# Reshaping an antibody interface with vitellogenin-1

The target, from Caenorhabditis elegans vitellogenin-1 (vit-1): SVCKVQKNQIRTFDDVLYNTPLTTCYSLIAKDCSEEPTFAVLSKKTEKNSEEMIIKVIRGEQEIVAQLQNEEIRVKVDGKKILSEDYSAHQIERLGESDIVIELPEGEVRFDGYTIKTQLPSYSRKNQLCGLCGNNDDESTNEFYTSDNTETKDIEEFHRSYLLKNEECE

The starting antibody Fv: VH: EVQLVQSGAEVKKPGSSVKVSCKASGGTFSIYVISWVRQAPGQGLEWMGVIRPIFGRANYAQKFQGRVTITADESTSTAYMELSSLRSEDTAVYYCARSPNYRTAFDYWGQGTLVTVSS VL: NFMLTQPHSVSESPGKTVTISCTRSSGSIASDYVQWYQQRPGSAPTTVIYEDYQRPSGVPDRFSGSIDSSSNSASLTISGLKTEDEADYYCQSYDSSNHYWVFGGGTKLTVL

Predicted complex (target, then binder):
Amino acid sequence: SVCKVQKNQIRTFDDVLYNTPLTTCYSLIAKDCSEEPTFAVLSKKTEKNSEEMIIKVIRGEQEIVAQLQNEEIRVKVDGKKILSEDYSAHQIERLGESDIVIELPEGEVRFDGYTIKTQLPSYSRKNQLCGLCGNNDDESTNEFYTSDNTETKDIEEFHRSYLLKNEECE
Amino acid sequence: EVQLVQSGAEVKKPGSSVKVSCKASGGTFSIYVISWVRQAPGQGLEWMGVIRPIFGRANYAQKFQGRVTITADESTSTAYMELSSLRSEDTAVYYCARSPNYRTAFDYWGQGTLVTVSS
Amino acid sequence: NFMLTQPHSVSESPGKTVTISCTRSSGSIASDYVQWYQQRPGSAPTTVIYEDYQRPSGVPDRFSGSIDSSSNSASLTISGLKTEDEADYYCQSYDSSNHYWVFGGGTKLTVL
């Protein structure tokens, strides 16, 4: 299953397409919501009117942040910039100047500054995923589940429930 | 402004439990790392355990394993530390502290909560 | 699990330089970042050095950190010592192999 985030649109793991403009606040894209979580994928816009994103992947005790700078992907692991020759030591693969793959415990995230593709095995963590990419349950409905697992038909409410607002972003 | 505000001082009897809260404001709660550190009178800092709220799982120092429970409530941006089977040696100031990741310094500390255990 | 050992106390005169050591008992001091905290009586600790050498905003540049691999130690150096620097100082690292935080025992700095 693949979830794609691009141009203020999300295609979920269950192949549901909807518009949700990301903000400069982090939003939860996909997370292992089992009793023993192993990963979380978050994203925000670099600026209010940009289609360019910053991605944050939390994988165990490791935090990976990537963004496009000067048309080249820059990666920080636990707040420290790393060079492309060190990517493999952190289970990151560089596919091009602006294109990387970050390994997850049972999948991967591909990122190029403008598109996030989260790929998981088809039945991995069925009904135990949460976030804007949905729960990967092979069912499409006209309703979404908020972060407190409440069904809603309001896309704005759904998006707000996964938004990590603070004073320094909008 | 990021701020960690802890619950007030408590006086407890031996054998009882205490639950200290740590409410975060002014920043994102869920993606940070929250530790609990205590300091007995006249003594140094002692790490007790940690939680990253977005995952909800805690790890504990071996000394406290079995007596401490650390939890987090993302909806209220509040972390909790509960210490059971209290002894007089548990008299200390209990701090919560936040860091952006596991490898760097705590950038904000709560004001501390004095827990006094007396018979 | 490793330990971090600090001198119990150090003292020095205003205007002088003091160095507080932090020696790691096993594994390399360079394997995990060293943080330094200042704690005044009755107050929560505050960070003066993080990630071996870095100063948070607002911490004067007379505070510096260093790593010495040959002695397997980190040091906090305070130059131009002021009376307001009188405090307890703690070093700290995260043991990534065993998943826990290690604090040094603390050093009381007296400014005479």

Binder residues are marked HC (heavy chain) or LC (light chain), and numbering is sequential along each chain. Every structure and every shift in binding here comes from computation, not measurement.

The site spans strands and their surrounding loops. HC F55 rests on target P37, F39, A40 and I58, while HC T28 meets target L164 and N166. Elsewhere the surface is charged: HC R57 lies against target E36, HC R103 pairs with target D78, and HC Y102, LC Y94 and LC H99 gather around target E61. We compare each mutant with the parent, the best design so far.

## LC Q54E/S96Y

LC Q54E/S96Y is predicted to bind worse than the starting design. LC position 54 makes no lasting contact before or after. LC Y96 reaches target E61, which the serine did not, and HC R57 gains a hydrogen bond to the backbone of target P37. These added contacts do not explain the decline, and the parent stays.

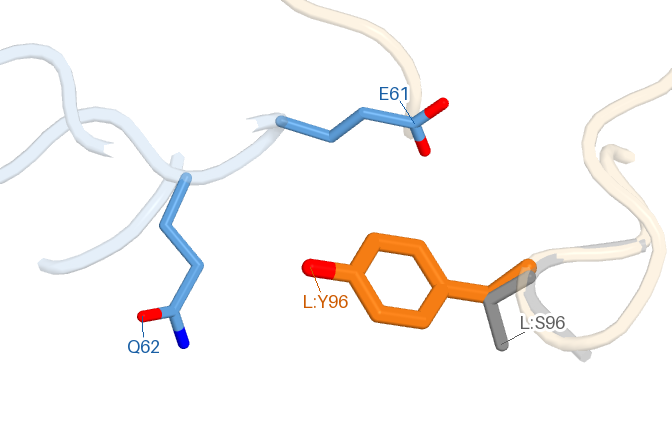
LC S96Y near target E61 and Q62, with the old side chain gray, the new one orange and target residues blue. Each close-up shows one of several predicted models, with close polar atoms joined by dashes; a bond that most other predictions lack is treated as absent in the text.

## HC T28I/R57K and LC Q54E/Y100G

With HC T28I/R57K and LC Q54E/Y100G, predicted affinity rises. HC I28 gives up threonine's hydrogen bond to target N166 but lies against target Y26 as well as L164 and N166. HC K57 stays against target E36 and adds a salt bridge. Neither LC position engages the target. Broader nonpolar contact and charge pairing may both help, though we cannot separate their effects. All four substitutions carry forward.

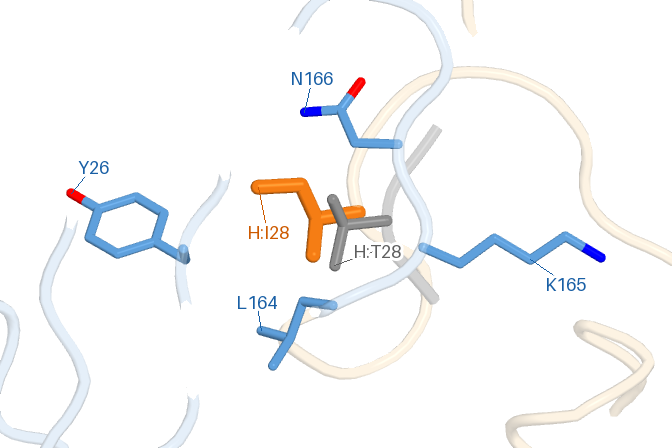
HC T28I beside target Y26, L164, K165 and N166.

## HC I28T and LC Y53N/S96Y

The mutant HC I28T with LC Y53N/S96Y slightly underperforms in silico. Threonine recovers its hydrogen bond to target N166 and loses touch with target Y26, while both LC positions remain out of contact. The polar bond may be a poor trade for the aromatic contact. We keep the parent.

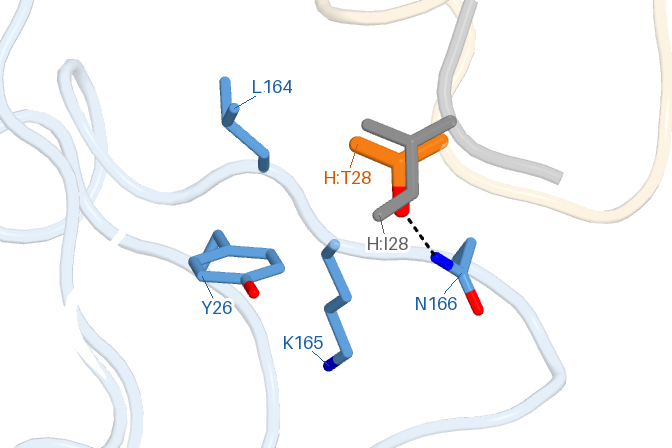
HC I28T with target Y26, L164, K165 and N166.

## HC Y102K

HC Y102K is predicted to diminish binding sharply. In the parent, the tyrosine lies against target E61. Lysine might seem a natural partner for that glutamate, but this mutant cannot be placed reliably on the target, so its contacts are unknown. The broad ring plausibly supplies a fit that a flexible, charged chain cannot. Tyrosine stays.

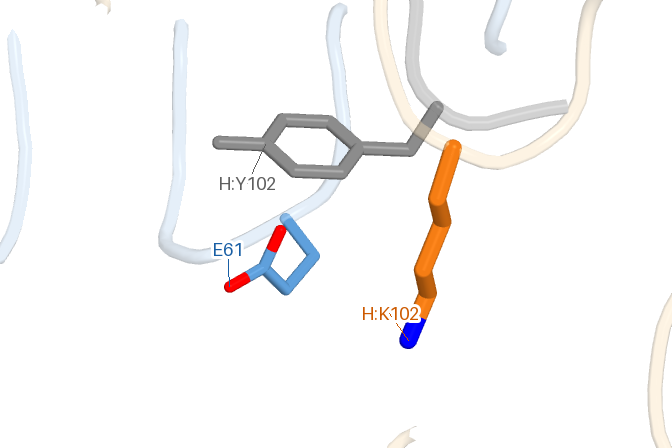
HC Y102K and target E61.

## HC I28T/S30L and LC Y53N

The modelled interaction gets weaker with this set of substitutions, HC I28T/S30L and LC Y53N. Again HC T28 exchanges contact with target Y26 for a hydrogen bond to target N166. HC L30 touches target L164, as serine already did, and LC position 53 stays unengaged. HC I54 gains contact with target K31 and A40, apparently without compensating. Suspicion again falls on threonine, though it is not isolated, and the mutant is dropped.

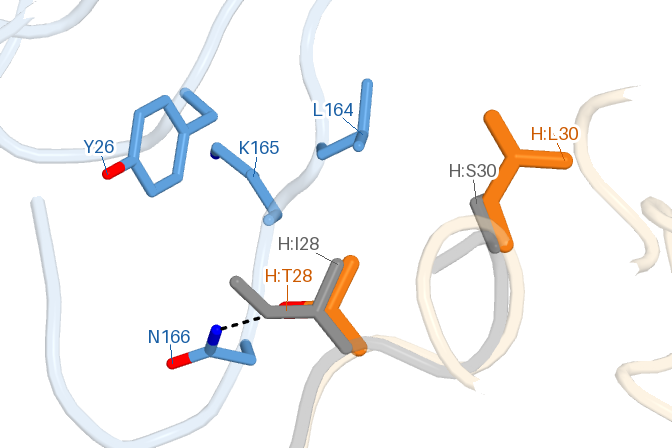
HC I28T/S30L near target Y26, L164, K165 and N166.

## HC I28Y/A105P and LC Y53N

HC I28Y/A105P with LC Y53N slightly outperforms the parent in silico. HC Y28 keeps isoleucine's contacts with target Y26, L164 and N166 and adds a hydrogen bond to the backbone of target Y26. Nearby, HC I31 now reaches target Y26, L42 and L164, although LC E51 loses its salt bridge to target K80.

Tyrosine offers nonpolar surface and a polar tip together, which may suit this loop region. The other substituted positions make no stable contact, but proline could act by stiffening HC CDR3. This mutant becomes the parent.

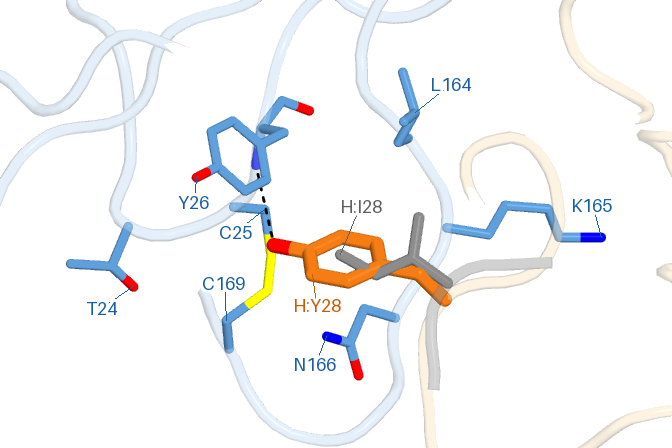
HC I28Y among target residues including Y26, L164 and N166.

## HC F55G

After HC F55G, predicted affinity falls steeply. The ring that covered target P37, F39, A40 and I58 is gone, leaving glycine with a main-chain hydrogen bond to target P37. The binder also shifts: HC Y28 leaves target Y26 and N166 for target L28, S161 and Y162. Phenylalanine therefore looks like a hydrophobic anchor that holds the binder in register, and we retain it.

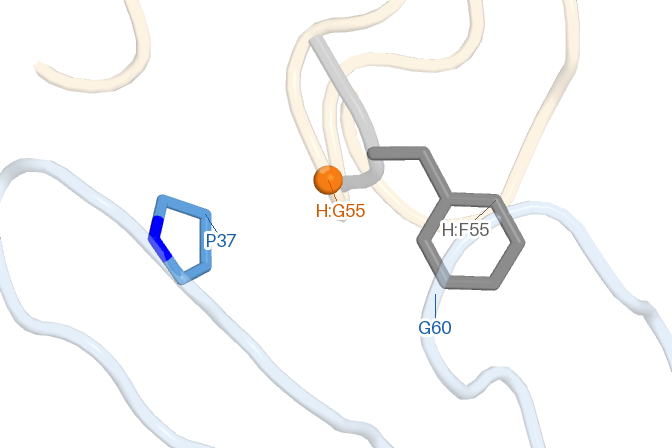
HC F55G near target P37 and G60, with the old binder superimposed on the new pose.

## HC P100E and LC N98L/H99R

HC P100E with LC N98L/H99R leaves predicted binding about the same. LC R99 still lies against target E61 but lacks histidine's hydrogen bond. HC position 100 only grazes target E63 either way, and LC position 98 stays clear.

Elsewhere, HC N101 meets target E63 and LC E51 regains its salt bridge to target K80, while LC Y33 loses its hydrogen bond to that lysine and HC I31 leaves target Y26. Gains and losses may cancel. The parent stands.

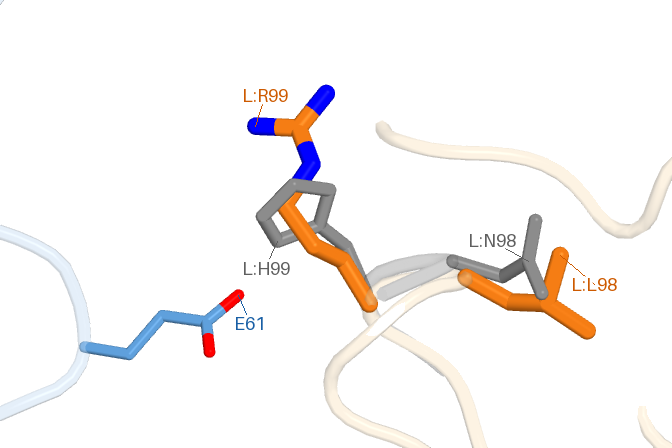
LC N98L/H99R with target E61.

## HC P100E and LC S96R

Together, HC P100E and LC S96R are predicted to boost binding slightly. HC E100 skims target E63 as proline did, and LC R96, like serine, finds no lasting partner. The differences lie elsewhere: the HC G27 backbone gains a hydrogen bond to target E167, and target K80 swaps its hydrogen bond with LC Y33 for a salt bridge with LC E51. The benefit seems indirect, and neither substitution can claim it alone. Both enter the parent.

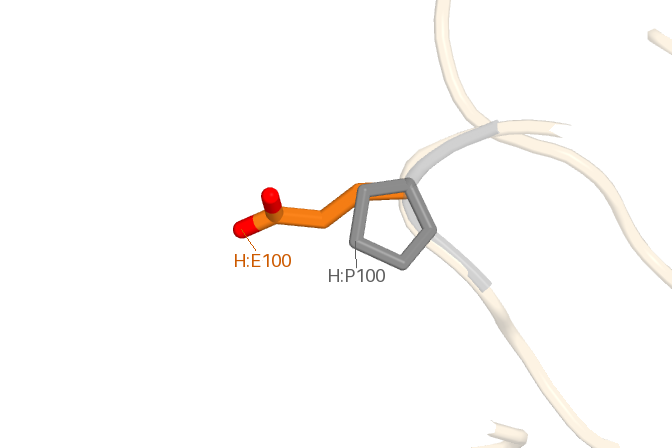
HC P100E, with no target residue near enough to draw.

## LC W101Y

LC W101Y underperforms in silico. Neither ring holds a contact with the target, yet the hydrogen bond from HC G27 to target E167 disappears. Tryptophan may support the binding loops from within the antibody, though the contacts do not establish this. We keep it.

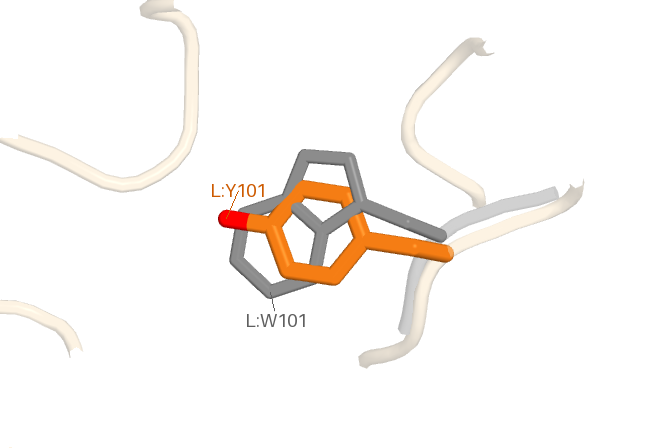
LC W101Y, with no target residue within drawing range.

## HC S30D

HC S30D makes the modelled interaction slightly weaker. Serine has no persistent contact in this parent, whereas aspartate touches target L164. Placing a carboxylate against leucine could cost hydration without offering a charge partner. Serine remains.

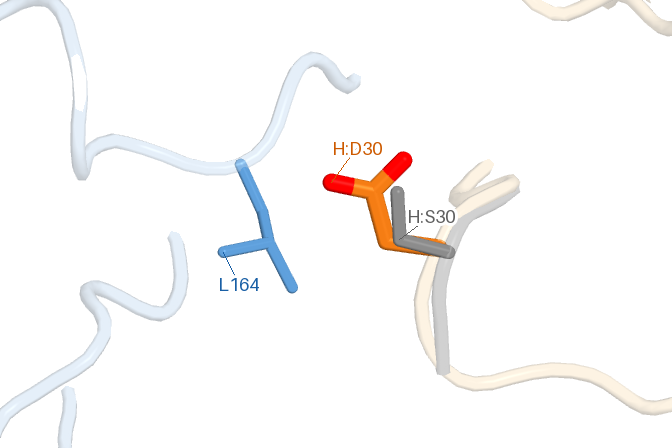
HC S30D beside target L164.

## HC K57L

With HC K57L, predicted affinity is essentially unchanged. The salt bridge to target E36 gives way to a glancing contact with target E35. Backbone hydrogen bonds from HC G27 to target E167 and from HC S75 to target K165 also vanish. The salt bridge thus appears dispensable, but leucine brings no advantage and is not adopted.

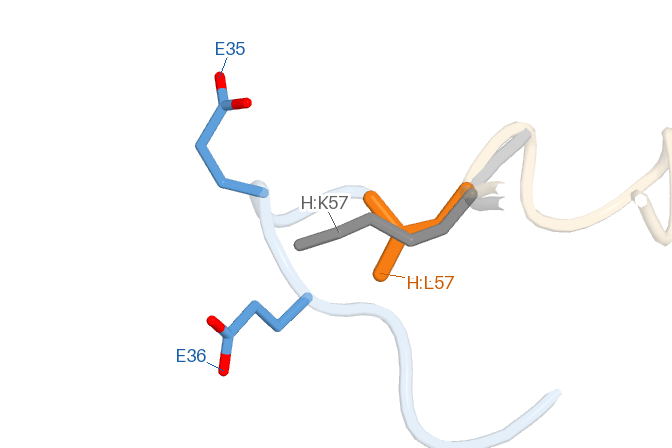
HC K57L near target E35 and E36.

## HC E100P and LC R96Y

The combination of HC E100P and LC R96Y is predicted to bind far worse. HC position 100 still only brushes target E63, and LC position 96 remains out of contact. However, HC G26 and G27 lose their backbone hydrogen bonds to target E167, and HC I54 trades target L42 for K31.

These changes hardly explain so large a drop. The previous parent also had HC P100 and trailed only slightly, which points toward LC Y96 as a liability in this setting. Neither substitution is kept.

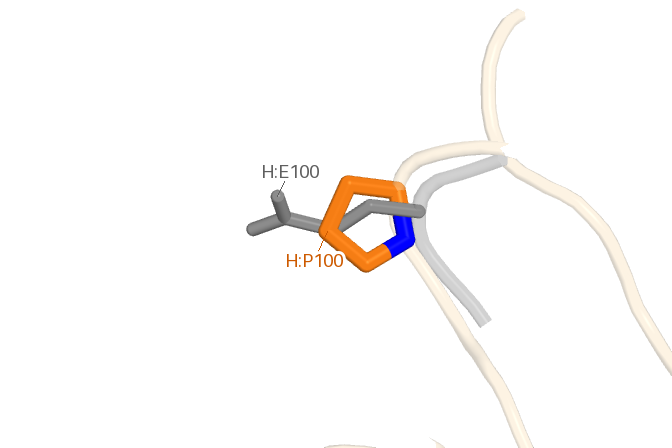
HC E100P, with no target residue close enough to show.

## HC Y108S and LC N98L

HC Y108S with LC N98L roughly matches the parent in silico. Neither position engages the target before or after. HC S30 gains contact with target L164, while HC G26 and G27 lose their hydrogen bonds to target E167, suggesting that those bonds are not decisive alone. The parent is retained.

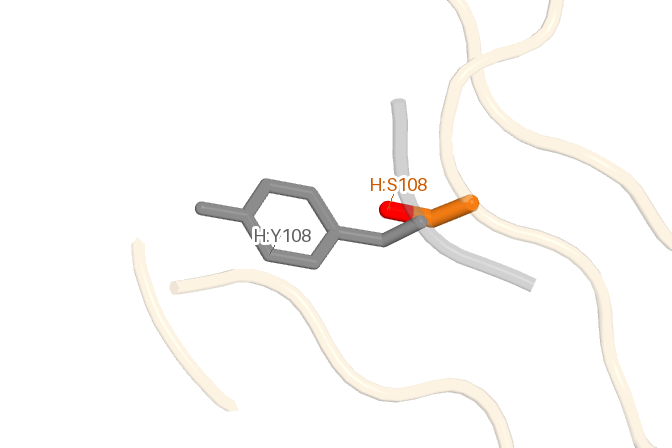
HC Y108S, with no target residue near enough to appear.

## The resulting design and what the target wants

The best design overall carries HC T28Y/R57K/P100E/A105P and LC Y53N/Q54E/S96R/Y100G, and it is predicted to bind far better than the start.

Its sequence: VH: EVQLVQSGAEVKKPGSSVKVSCKASGGYFSIYVISWVRQAPGQGLEWMGVIRPIFGKANYAQKFQGRVTITADESTSTAYMELSSLRSEDTAVYYCARSENYRTPFDYWGQGTLVTVSS VL: NFMLTQPHSVSESPGKTVTISCTRSSGSIASDYVQWYQQRPGSAPTTVIYEDNERPSGVPDRFSGSIDSSSNSASLTISGLKTEDEADYYCQSYDRSNHGWVFGGGTKLTVL

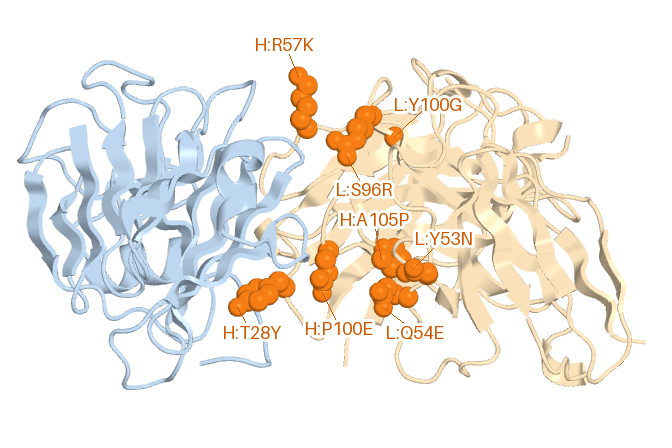
The final complex, with the target pale blue, the binder pale orange and side chains that differ from the start as orange spheres.

The predictions favor aromatic side chains at the main contact points. Single substitutions give the clearest evidence for HC F55, on the hydrophobic patch around target F39 and I58, and for HC Y102, against target E61. Combined substitutions suggest that HC position 28 prefers a large side chain that reaches target Y26, with tyrosine also bonding to its backbone.

Around these, HC I31 adds nonpolar contact, LC Y94 and H99 hydrogen-bond to target E61, and HC R52 and LC E51 pair with target E63 and K80, respectively. HC position 57 tolerates losing its charge. The models also favor keeping LC W101 and the pairing of HC E100 with LC R96, despite their scant direct contact.

Above all, the predictions argue against glycine at HC 55 and lysine at HC 102. They mildly disfavor aspartate at HC 30. Returning threonine to HC 28 or placing tyrosine at LC 96 accompanies weaker predicted binding each time, although always alongside other substitutions.